A nanobody against a cyclophilin-like fold protein from Furfurilactobacillus

The binder covered a patch of loops and neighbouring strands on the target, a cyclophilin-like fold protein from Furfurilactobacillus. This surface mixed the rings of a phenylalanine, a tryptophan, a tyrosine and two prolines with several acidic side chains and an arginine. Everything said here about binding comes from computed structures, with no measurement behind either the structures or the outcomes.

The target sequence, possibly one domain of a larger protein: MLIMLSDTLTGSANQQSSNSNIVVQIGRQRFKATLNDSVAARNLQRKLPMSVKFCNSPGFEEKIADLKQPLRISGMTAGGNPDVGSIAYWSPDQRLVFYWGNVGYYQGIHIIGHFDGNKFRKTVQHLGPKQTVTIRATK

The starting binder, a 113-residue nanobody: DVQLVESGGGLVQPGGSLRLSCAASESISKIVMMAWYRQGPGEQRELVAVIFIDGTIKYADSVKGRFTISRDNAKNMVYLLMSNLRPEDTAVYYCNRNFRPPWGQGTQVTVSS

Folding the sequences together gives this model.
């Protein structure tokens, strides 16, 4: 068989997954989550690993973290209706959002993923003010 | 950044009314979310009402049916009309975009018999 050099693999650069698995670490606990195939989710994935500080969002069953750089949202719907365990990007304020309850539909919510299972909920609901959360991709 | 200045607070008897005003230094016509928060003595700041650019409104349960939030994009103003005031409504009231520093000085509302 022909021996192909490394550059001959250019046509195989199609390894981009549509979904990706991530780990959300809060203190000593690690929670699996899945990013969807949205533009914002892919943009977030390329910025991993990251550490962000979460805080309360009075009046909403969610936790919010300011991102240092905005995510791309081109072509995404204007809003979304997250459920318990949704991970979203709030575009008006450039925030990553973890939902521990139901908040309803709002323009500006862009759902980018979801926690796997329901073990995340109690820990997310009780995230302390300015608590650092680390997010990493999995192989 | 948009500067927000609160006014219209004061001393009022239970059952009374007040209208709070929030003046913005820049156009609010494209600001997706404007809200009123309040903080009583020794308490954390809590959401009172929020109004979105699409007209969606949410109130805290404790004020539903008594308070009305509105926005006037032409005047760069957000309002909170408070009716049937109770002693429990006593707080410093803050206007804010979405729980986001910096905070203004707020306006004191005191409901006392």
């Amino acid at each position: 068989m022909l021996i192909m050099l490394s550059d001959t693999l250019t046509g195989s650069a199609n390894q981009q997954s549509s979904n990706s698995n991530i780990v959300v670490q809060i203190g000593r606990q690690r929670f699996k989550a899945t990013l969807n195939d949205s533009v914002a989710a892919r943009n977030l994935q390329r910025k991993l690993p990251m550490s962000v500080k979460f805080c309360n969002s009075p009046g909403f069953e969610e936790k919010i973290a300011d991102l240092k750089q905005p995510l791309r949202i081109s072509g995404m719907t204007a809003g979304g209706n997250p459920d318990v365990g949704s991970i979203a990007y709030w575009s008006p304020d450039q925030r990553l959002v973890f939902y521990w309850g139901n908040v309803g539909y709002y323009q500006g919510i862009h759902i980018i993923g979801h926690f796997d299972g329901n073990k995340f909920r109690k820990t997310v609901q009780h995230l302390g003010p300015k608590q650092t959360v680390t997010i990493r991709a999995t192989k | 950044d948009v500067q927000l200045v609160e006014s219209g607070g004061g001393l009022v008897q239970p059952g009374g009314s007040l209208r709070l005003s929030c003046a913005a230094s820049e156009s609010i016509s494209k600001i997706v979310m404007m809200a009123w928060y309040r903080q009583g003595p020794g308490e954390q700041r809590e959401l009172v009402a929020v109004i979105f650019i699409d007209g969606t409104i949410k109130y805290a349960d404790s004020v539903k049916g008594r308070f009305t939030i509105s926005r006037d994009n032409a005047k760069n103003m957000v309002y909170l009309l408070m009716s049937n005031l109770r002693p429990e409504d006593t707080a410093v009231y803050y206007c804010n975009r979405n729980f986001r520093p910096p905070w203004g000085q707020g306006t004191q509302v005191t409901v006392s018999s």

Residues are numbered sequentially along each chain, without an antibody numbering scheme. At the start, the binder's CDR1 placed V32 against target W90 and P92, and M33 against target F60. Framework residue L47 met target G59. In CDR2, F52 lay against target Y106, while K58 reached target G59 and F60. In CDR3, N98, F99 and R100 faced target P58, D66, D93 and R95. A script chose the replacements, and each round was made on the running best and compared with it.

Round 1 tried F99L in CDR3, which scored above the start and became the running best. Like the phenylalanine, the leucine rested against target P58 and hydrogen-bonded through its backbone to target R95. Binder L47 also reached P58, while binder R100 lost its salt bridge to target D66 and its hydrogen bond to the D93 backbone. A smaller hydrophobic group apparently sufficed beside the proline, though these mixed changes do not clearly explain the gain.

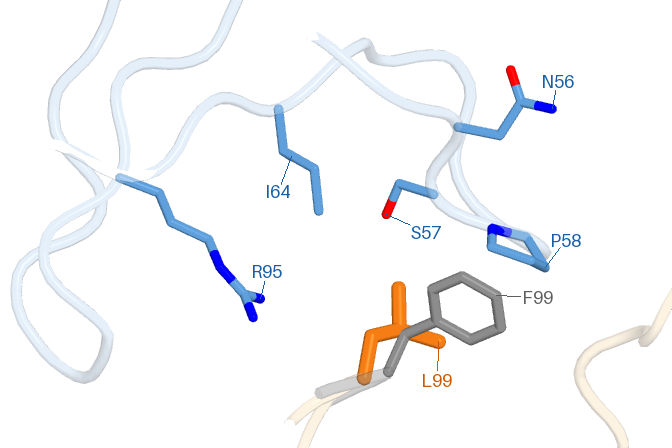
F99L beside target S57, P58 and R95, with the old side chain in gray, the new one in orange and target residues in blue. Only one of the repeated predictions is pictured each time, with dashes for its possible hydrogen bonds; the description keeps to bonds found in a majority of the models.

In round 2, the neighbouring replacement N98K was predicted to be neutral. The asparagine had hydrogen-bonded to target D93. The lysine instead formed a salt bridge with target E62 and lay against W90, keeping the backbone bond to R95. Binder L47 moved from target P58 to F60, binder T56 met Y106, and binder V32 lost W90. Gains and losses may have cancelled, and the running best kept N98.

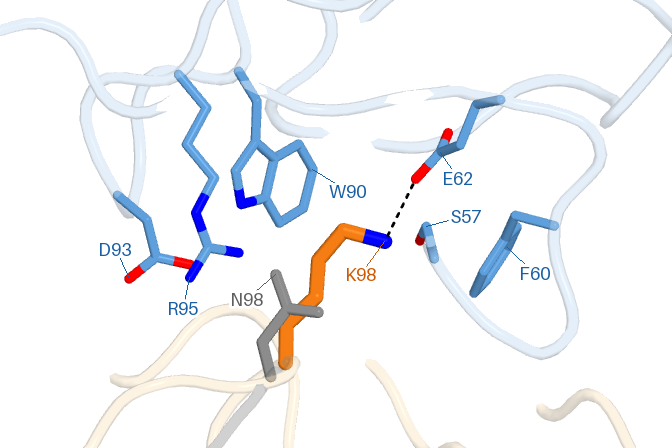
N98K with target E62, W90, D93 and R95.

Round 3 made D54G in CDR2, and the predicted effect was negative. The aspartate had only grazed target Q107, the glycine made no lasting contact, and binder L47 lost target P58. So little was lost directly that the cost may lie in the loop itself, which glycine could make more flexible. D54 stayed.

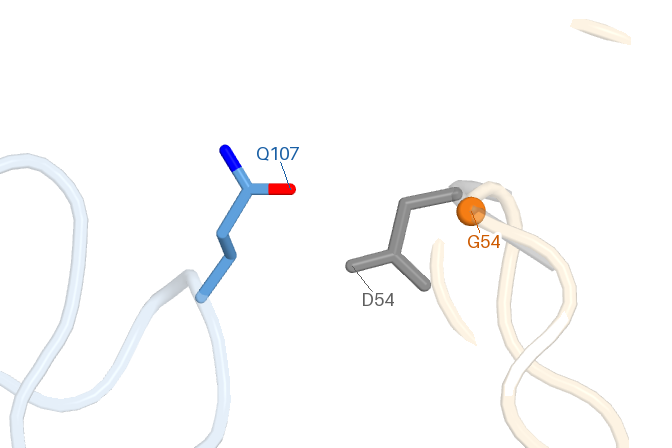
D54G near target Q107.

L99Y, in round 4, scored below the running best. The tyrosine still met target P58 but lacked the leucine's backbone hydrogen bond to target R95. Binder M33 gained target W90 and binder R100 regained its bond to the D93 backbone, evidently without making up the difference. A ring with a polar tip may suit this spot less well than a purely hydrophobic side chain.

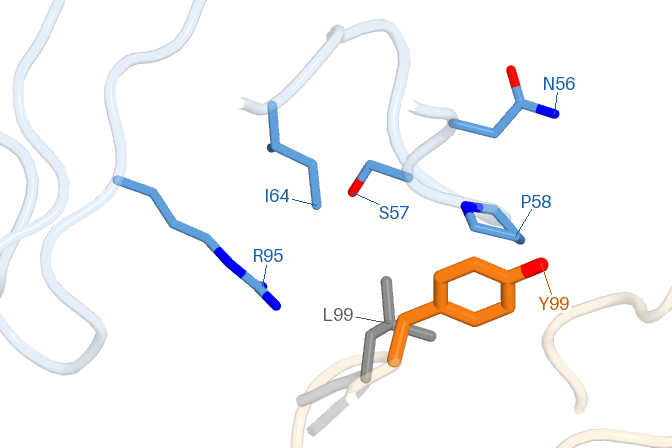
L99Y with target N56, S57, P58 and R95.

Round 5 brought F52Y in CDR2, predicted to be strongly deleterious. The phenylalanine had rested against target Y106, but with tyrosine the binder could not be placed reliably on the target. The only addition was a hydroxyl, which suggests little room for extra length or a polar group there.

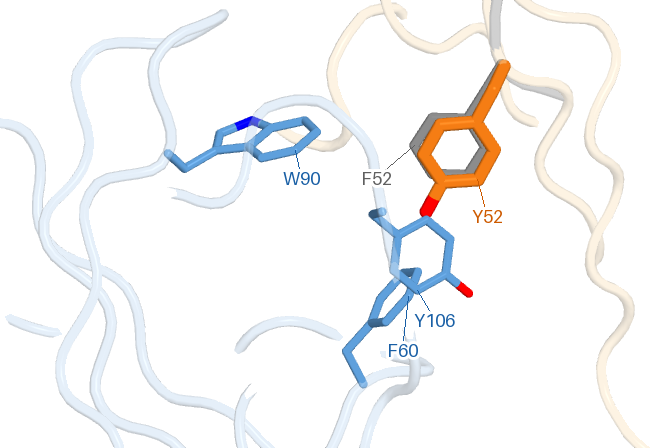
F52Y laid onto the earlier design's pose, with target F60, W90 and Y106.

At the same position, round 6 tried F52L, which was predicted to be beneficial. Leucine kept the contact with target Y106, while binder M33 gained target W90 and binder L47 and V50 both gained target F60. The smaller side chain plausibly let its neighbours settle closer to the target's aromatic rings. The running best now carried L52 and L99.

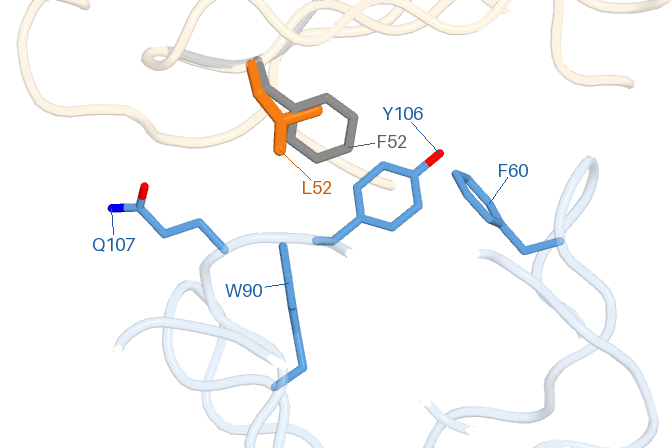
F52L with target F60, W90, Y106 and Q107.

Round 7 combined L52I and N98I and scored far below the running best. L52 had met target Y106, and N98 had hydrogen-bonded to target D93 and R95, but the variant had no dependable modelled position. Isoleucine branches next to the backbone and has no polar side-chain group, so either site could have suffered.

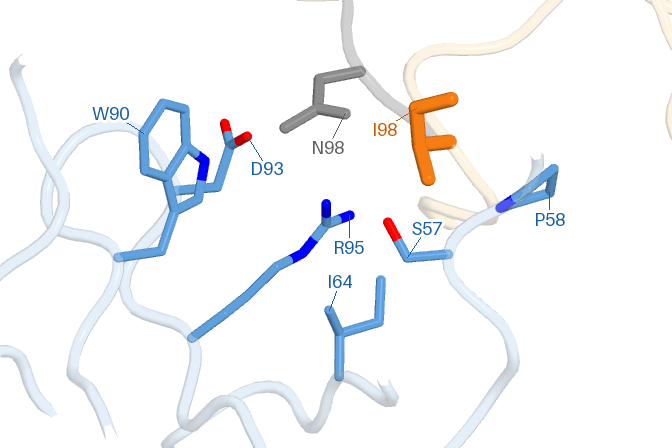
N98I with target W90, D93 and R95.

For K58V in CDR2 with R100H in CDR3, in round 8, the predicted effect was strongly negative. K58 had hydrogen-bonded to the backbone of target G59 and lain against F60, and R100 had formed a salt bridge with target D93. No convincing complex emerged. Both replacements shortened a long, positively charged side chain, and their effects could not be separated.

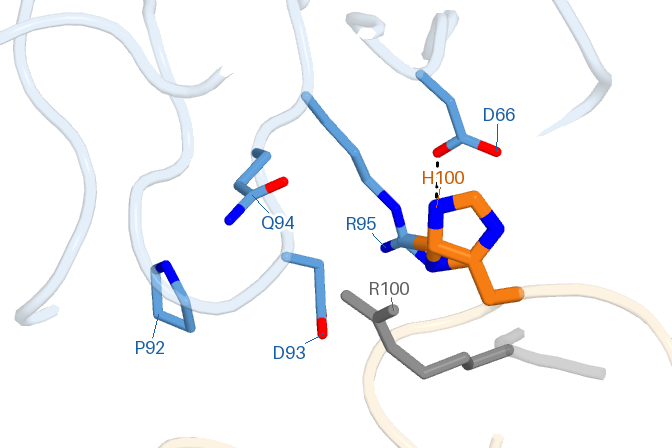
R100H with target D66, D93 and R95.

Round 9 paired V32F in CDR1 with L99Y, and the result scored well below the running best. F32 kept the valine's contacts with target W90 and P92 and added Q107. Y99 retained target P58 and, this time, the backbone bond to R95, but lost the contact L99 now made with S57. Binder L47 lost target F60, and binder R100 came close to the like-charged target R95. Two larger rings may have disturbed the fit, with neither singled out.

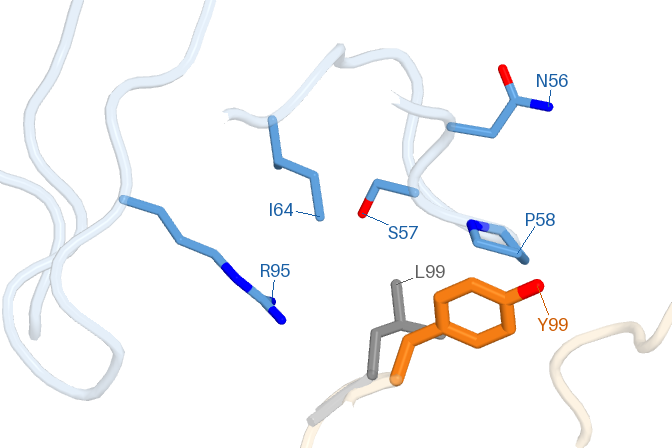
L99Y with target S57, P58 and R95.

L52V, tested alone in round 10, was predicted to be strongly deleterious. Where leucine had reached target Y106, valine left the binder without a reliable placement. Valine is shorter and branches earlier, so the position probably needed a particular reach and shape as well as hydrophobicity.

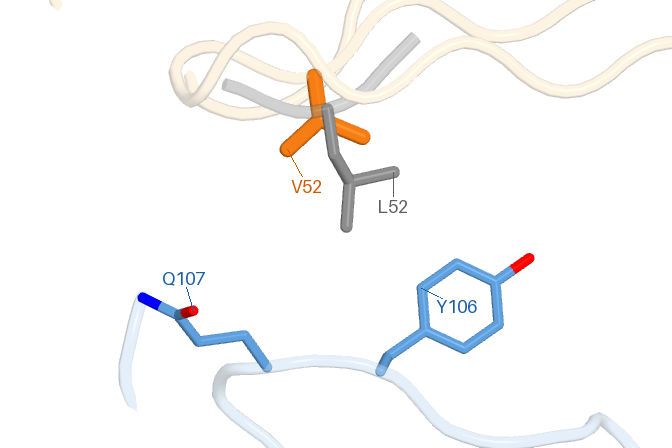
L52V beside target Y106 and Q107.

Round 11 changed two CDR2 residues, V50D and L52M, with a large negative predicted effect. V50 had sat against target F60, whereas the aspartate only brushed F60 and Y106. Methionine kept the leucine's contact with Y106 and added target Q107. Placing a charge beside aromatic rings is a plausible cost, although the methionine may have contributed.

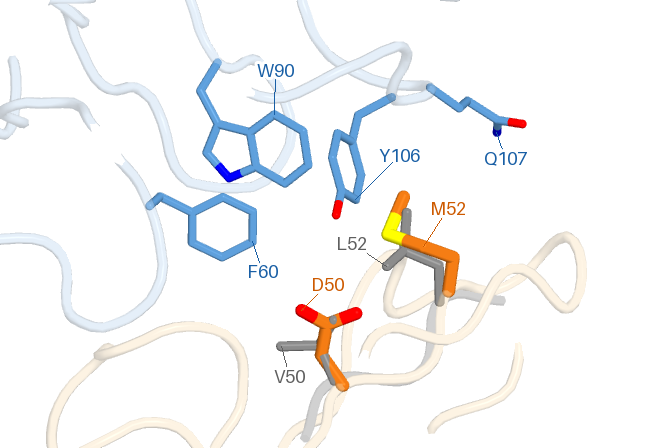
V50D and L52M with target F60, Y106 and Q107.

In round 12, R100Y scored far below the running best. The arginine had paired with target D93, and with tyrosine the modelled arrangement became uncertain. An uncharged ring cannot form that salt bridge, and this single replacement suggested that a long positive side chain mattered near the acidic D93 and D66.

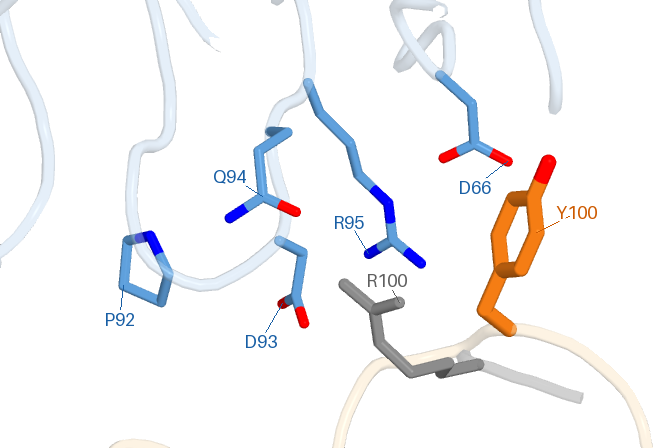
R100Y laid onto the earlier design's pose, with target D66, D93 and R95.

V32F with N98S, in round 13, was predicted to be highly deleterious. F32 again added target Q107 to W90 and P92. Serine kept the asparagine's hydrogen bonds and added one to target R95. However, binder M33 lost target W90, and binder L47 and V50 lost target F60, the very contacts that had arrived with F52L. The phenylalanine may have held the surfaces apart, but it was never tested alone.

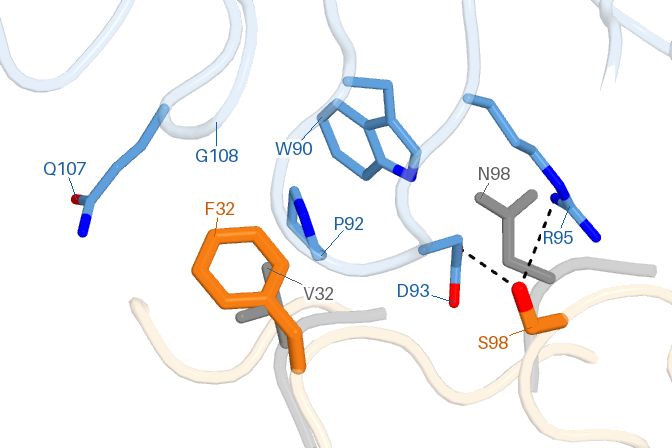
V32F and N98S with target W90, P92, D93, R95 and Q107.

Round 14 introduced N98P, and its predicted effect was sharply negative. The asparagine had bonded to target D93 through its side chain and to target R95 through its backbone, while the proline variant found no trustworthy position. Proline lacks a backbone NH and restricts loop shape, either of which could disrupt the pairing with R95.

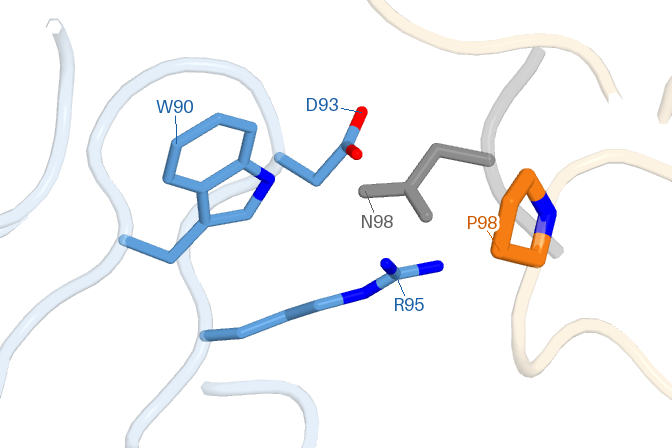
N98P with target W90, D93 and R95.

The pair in round 15, V32A and L52E, scored far below the running best. V32 had covered target W90 and P92, and L52 had covered Y106, but the variant could not be positioned with confidence. Alanine removed hydrophobic bulk and glutamate put a charge at an aromatic contact, so both were possible causes.

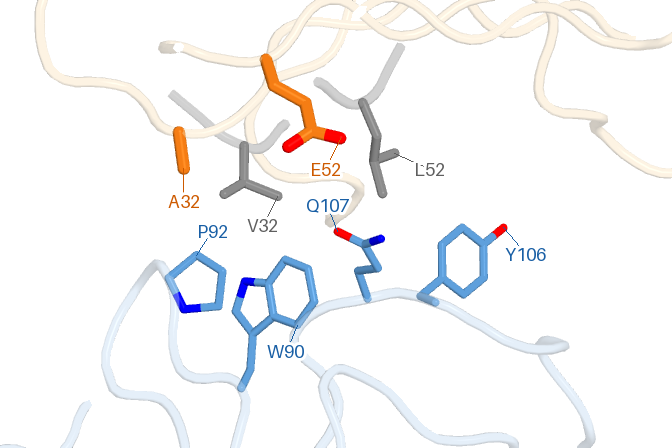
V32A and L52E with target W90, P92, Y106 and Q107.

Round 16 made R97S in CDR3, which was predicted to be strongly deleterious. Neither side chain held a lasting contact with the target, yet the binder shifted. Its framework Y37 came against target P58 and hydrogen-bonded to that residue's backbone. Binder K58 left target G59 and F60 for Y106, and binder V50 lost F60. R97 may have acted indirectly, by supporting the loop's shape or supplying positive charge near an acidic surface.

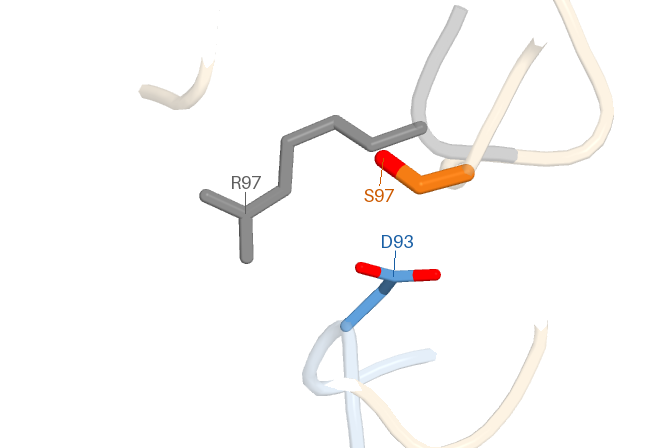
R97S near target D93.

In round 17, R97L together with L99F had a strongly negative predicted effect. L97, like the arginine, made no persistent target contact. F99 kept target P58 and the backbone bond to R95 but lost S57. Binder R100 gained a salt bridge with target D66 while also nearing the positive R95. These contacts explain little, though the previous round makes the loss of R97 a reasonable suspect.

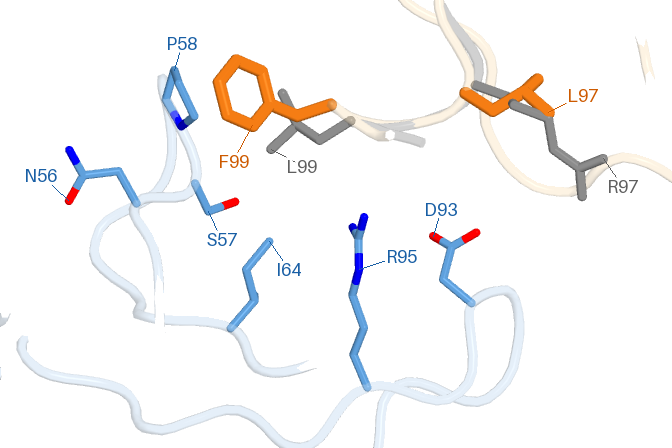
R97L and L99F with target S57, P58, D93 and R95.

Round 18 combined N98K with L99F, scored above the running best and replaced it. K98 gave up the asparagine's hydrogen bond to target D93, formed a salt bridge with E62 and lay against F60 and W90. F99 lost target S57 but kept P58, and both positions retained their backbone bonds to R95. Binder R97 now formed a salt bridge with D93, perhaps taking over the partner that N98 had released. N98K had been neutral earlier, and leucine had been preferred at 99, so the gain probably depended on the combination or on the presence of L52.

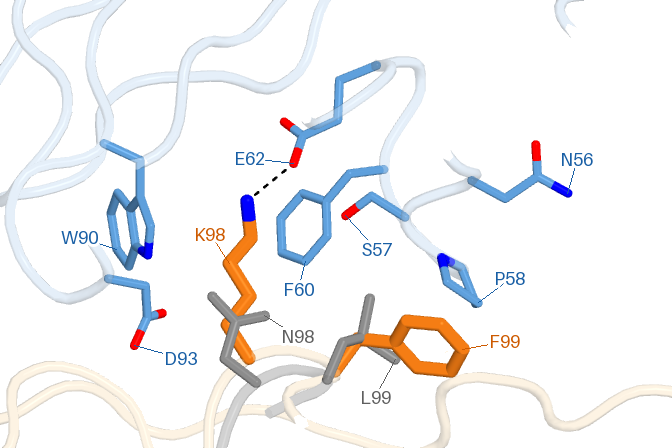
N98K and L99F with target P58, F60, E62, W90 and D93.

That design was the overall best. It scored far above the start and had a confidently predicted interface. Because position 99 had returned to phenylalanine, it differed from the start only by F52L and N98K.

Its sequence: DVQLVESGGGLVQPGGSLRLSCAASESISKIVMMAWYRQGPGEQRELVAVILIDGTIKYADSVKGRFTISRDNAKNMVYLLMSNLRPEDTAVYYCNRKFRPPWGQGTQVTVSS

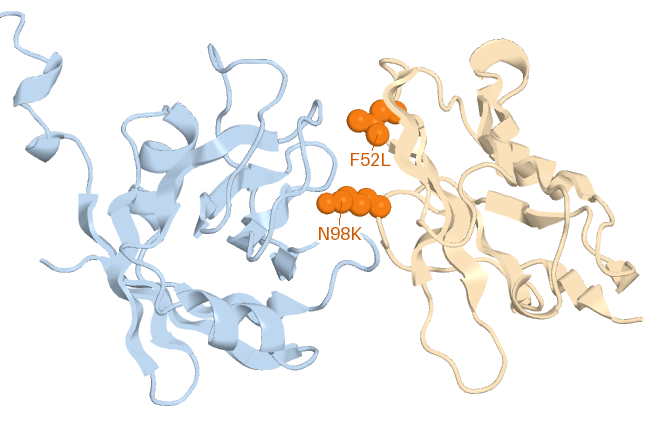
The final complex, with the target in pale blue, the binder in pale orange and the side chains that differ from the start as orange spheres.

For this target, the predictions favored a close hydrophobic fit over the exposed rings. Binder V32 covered target P92, M33 covered W90 and Y106, and L47 and V50 covered F60. Binder K58 also lay against F60 while bonding to the G59 backbone. Leucine was the preferred residue at binder position 52, where it joined T56 against target Y106. Phenylalanine was workable there, but tyrosine and valine were heavily disfavored.

In CDR3, the predictions favored long positive side chains facing the target's acids, with R97 at D93, K98 at E62, and R100 at D66 and D93 despite the nearby R95. They also favored backbone hydrogen bonds from binder positions 98 and 99 to target R95, and leucine or phenylalanine at 99 against P58, depending on the surrounding residues.

The predictions argued against proline at 98, tyrosine at 99, glycine at 54 and giving up either R97 or R100. Resizing V32, shortening K58 and placing acids at 50 or 52 also looked unfavorable, though those replacements were seen only in pairs.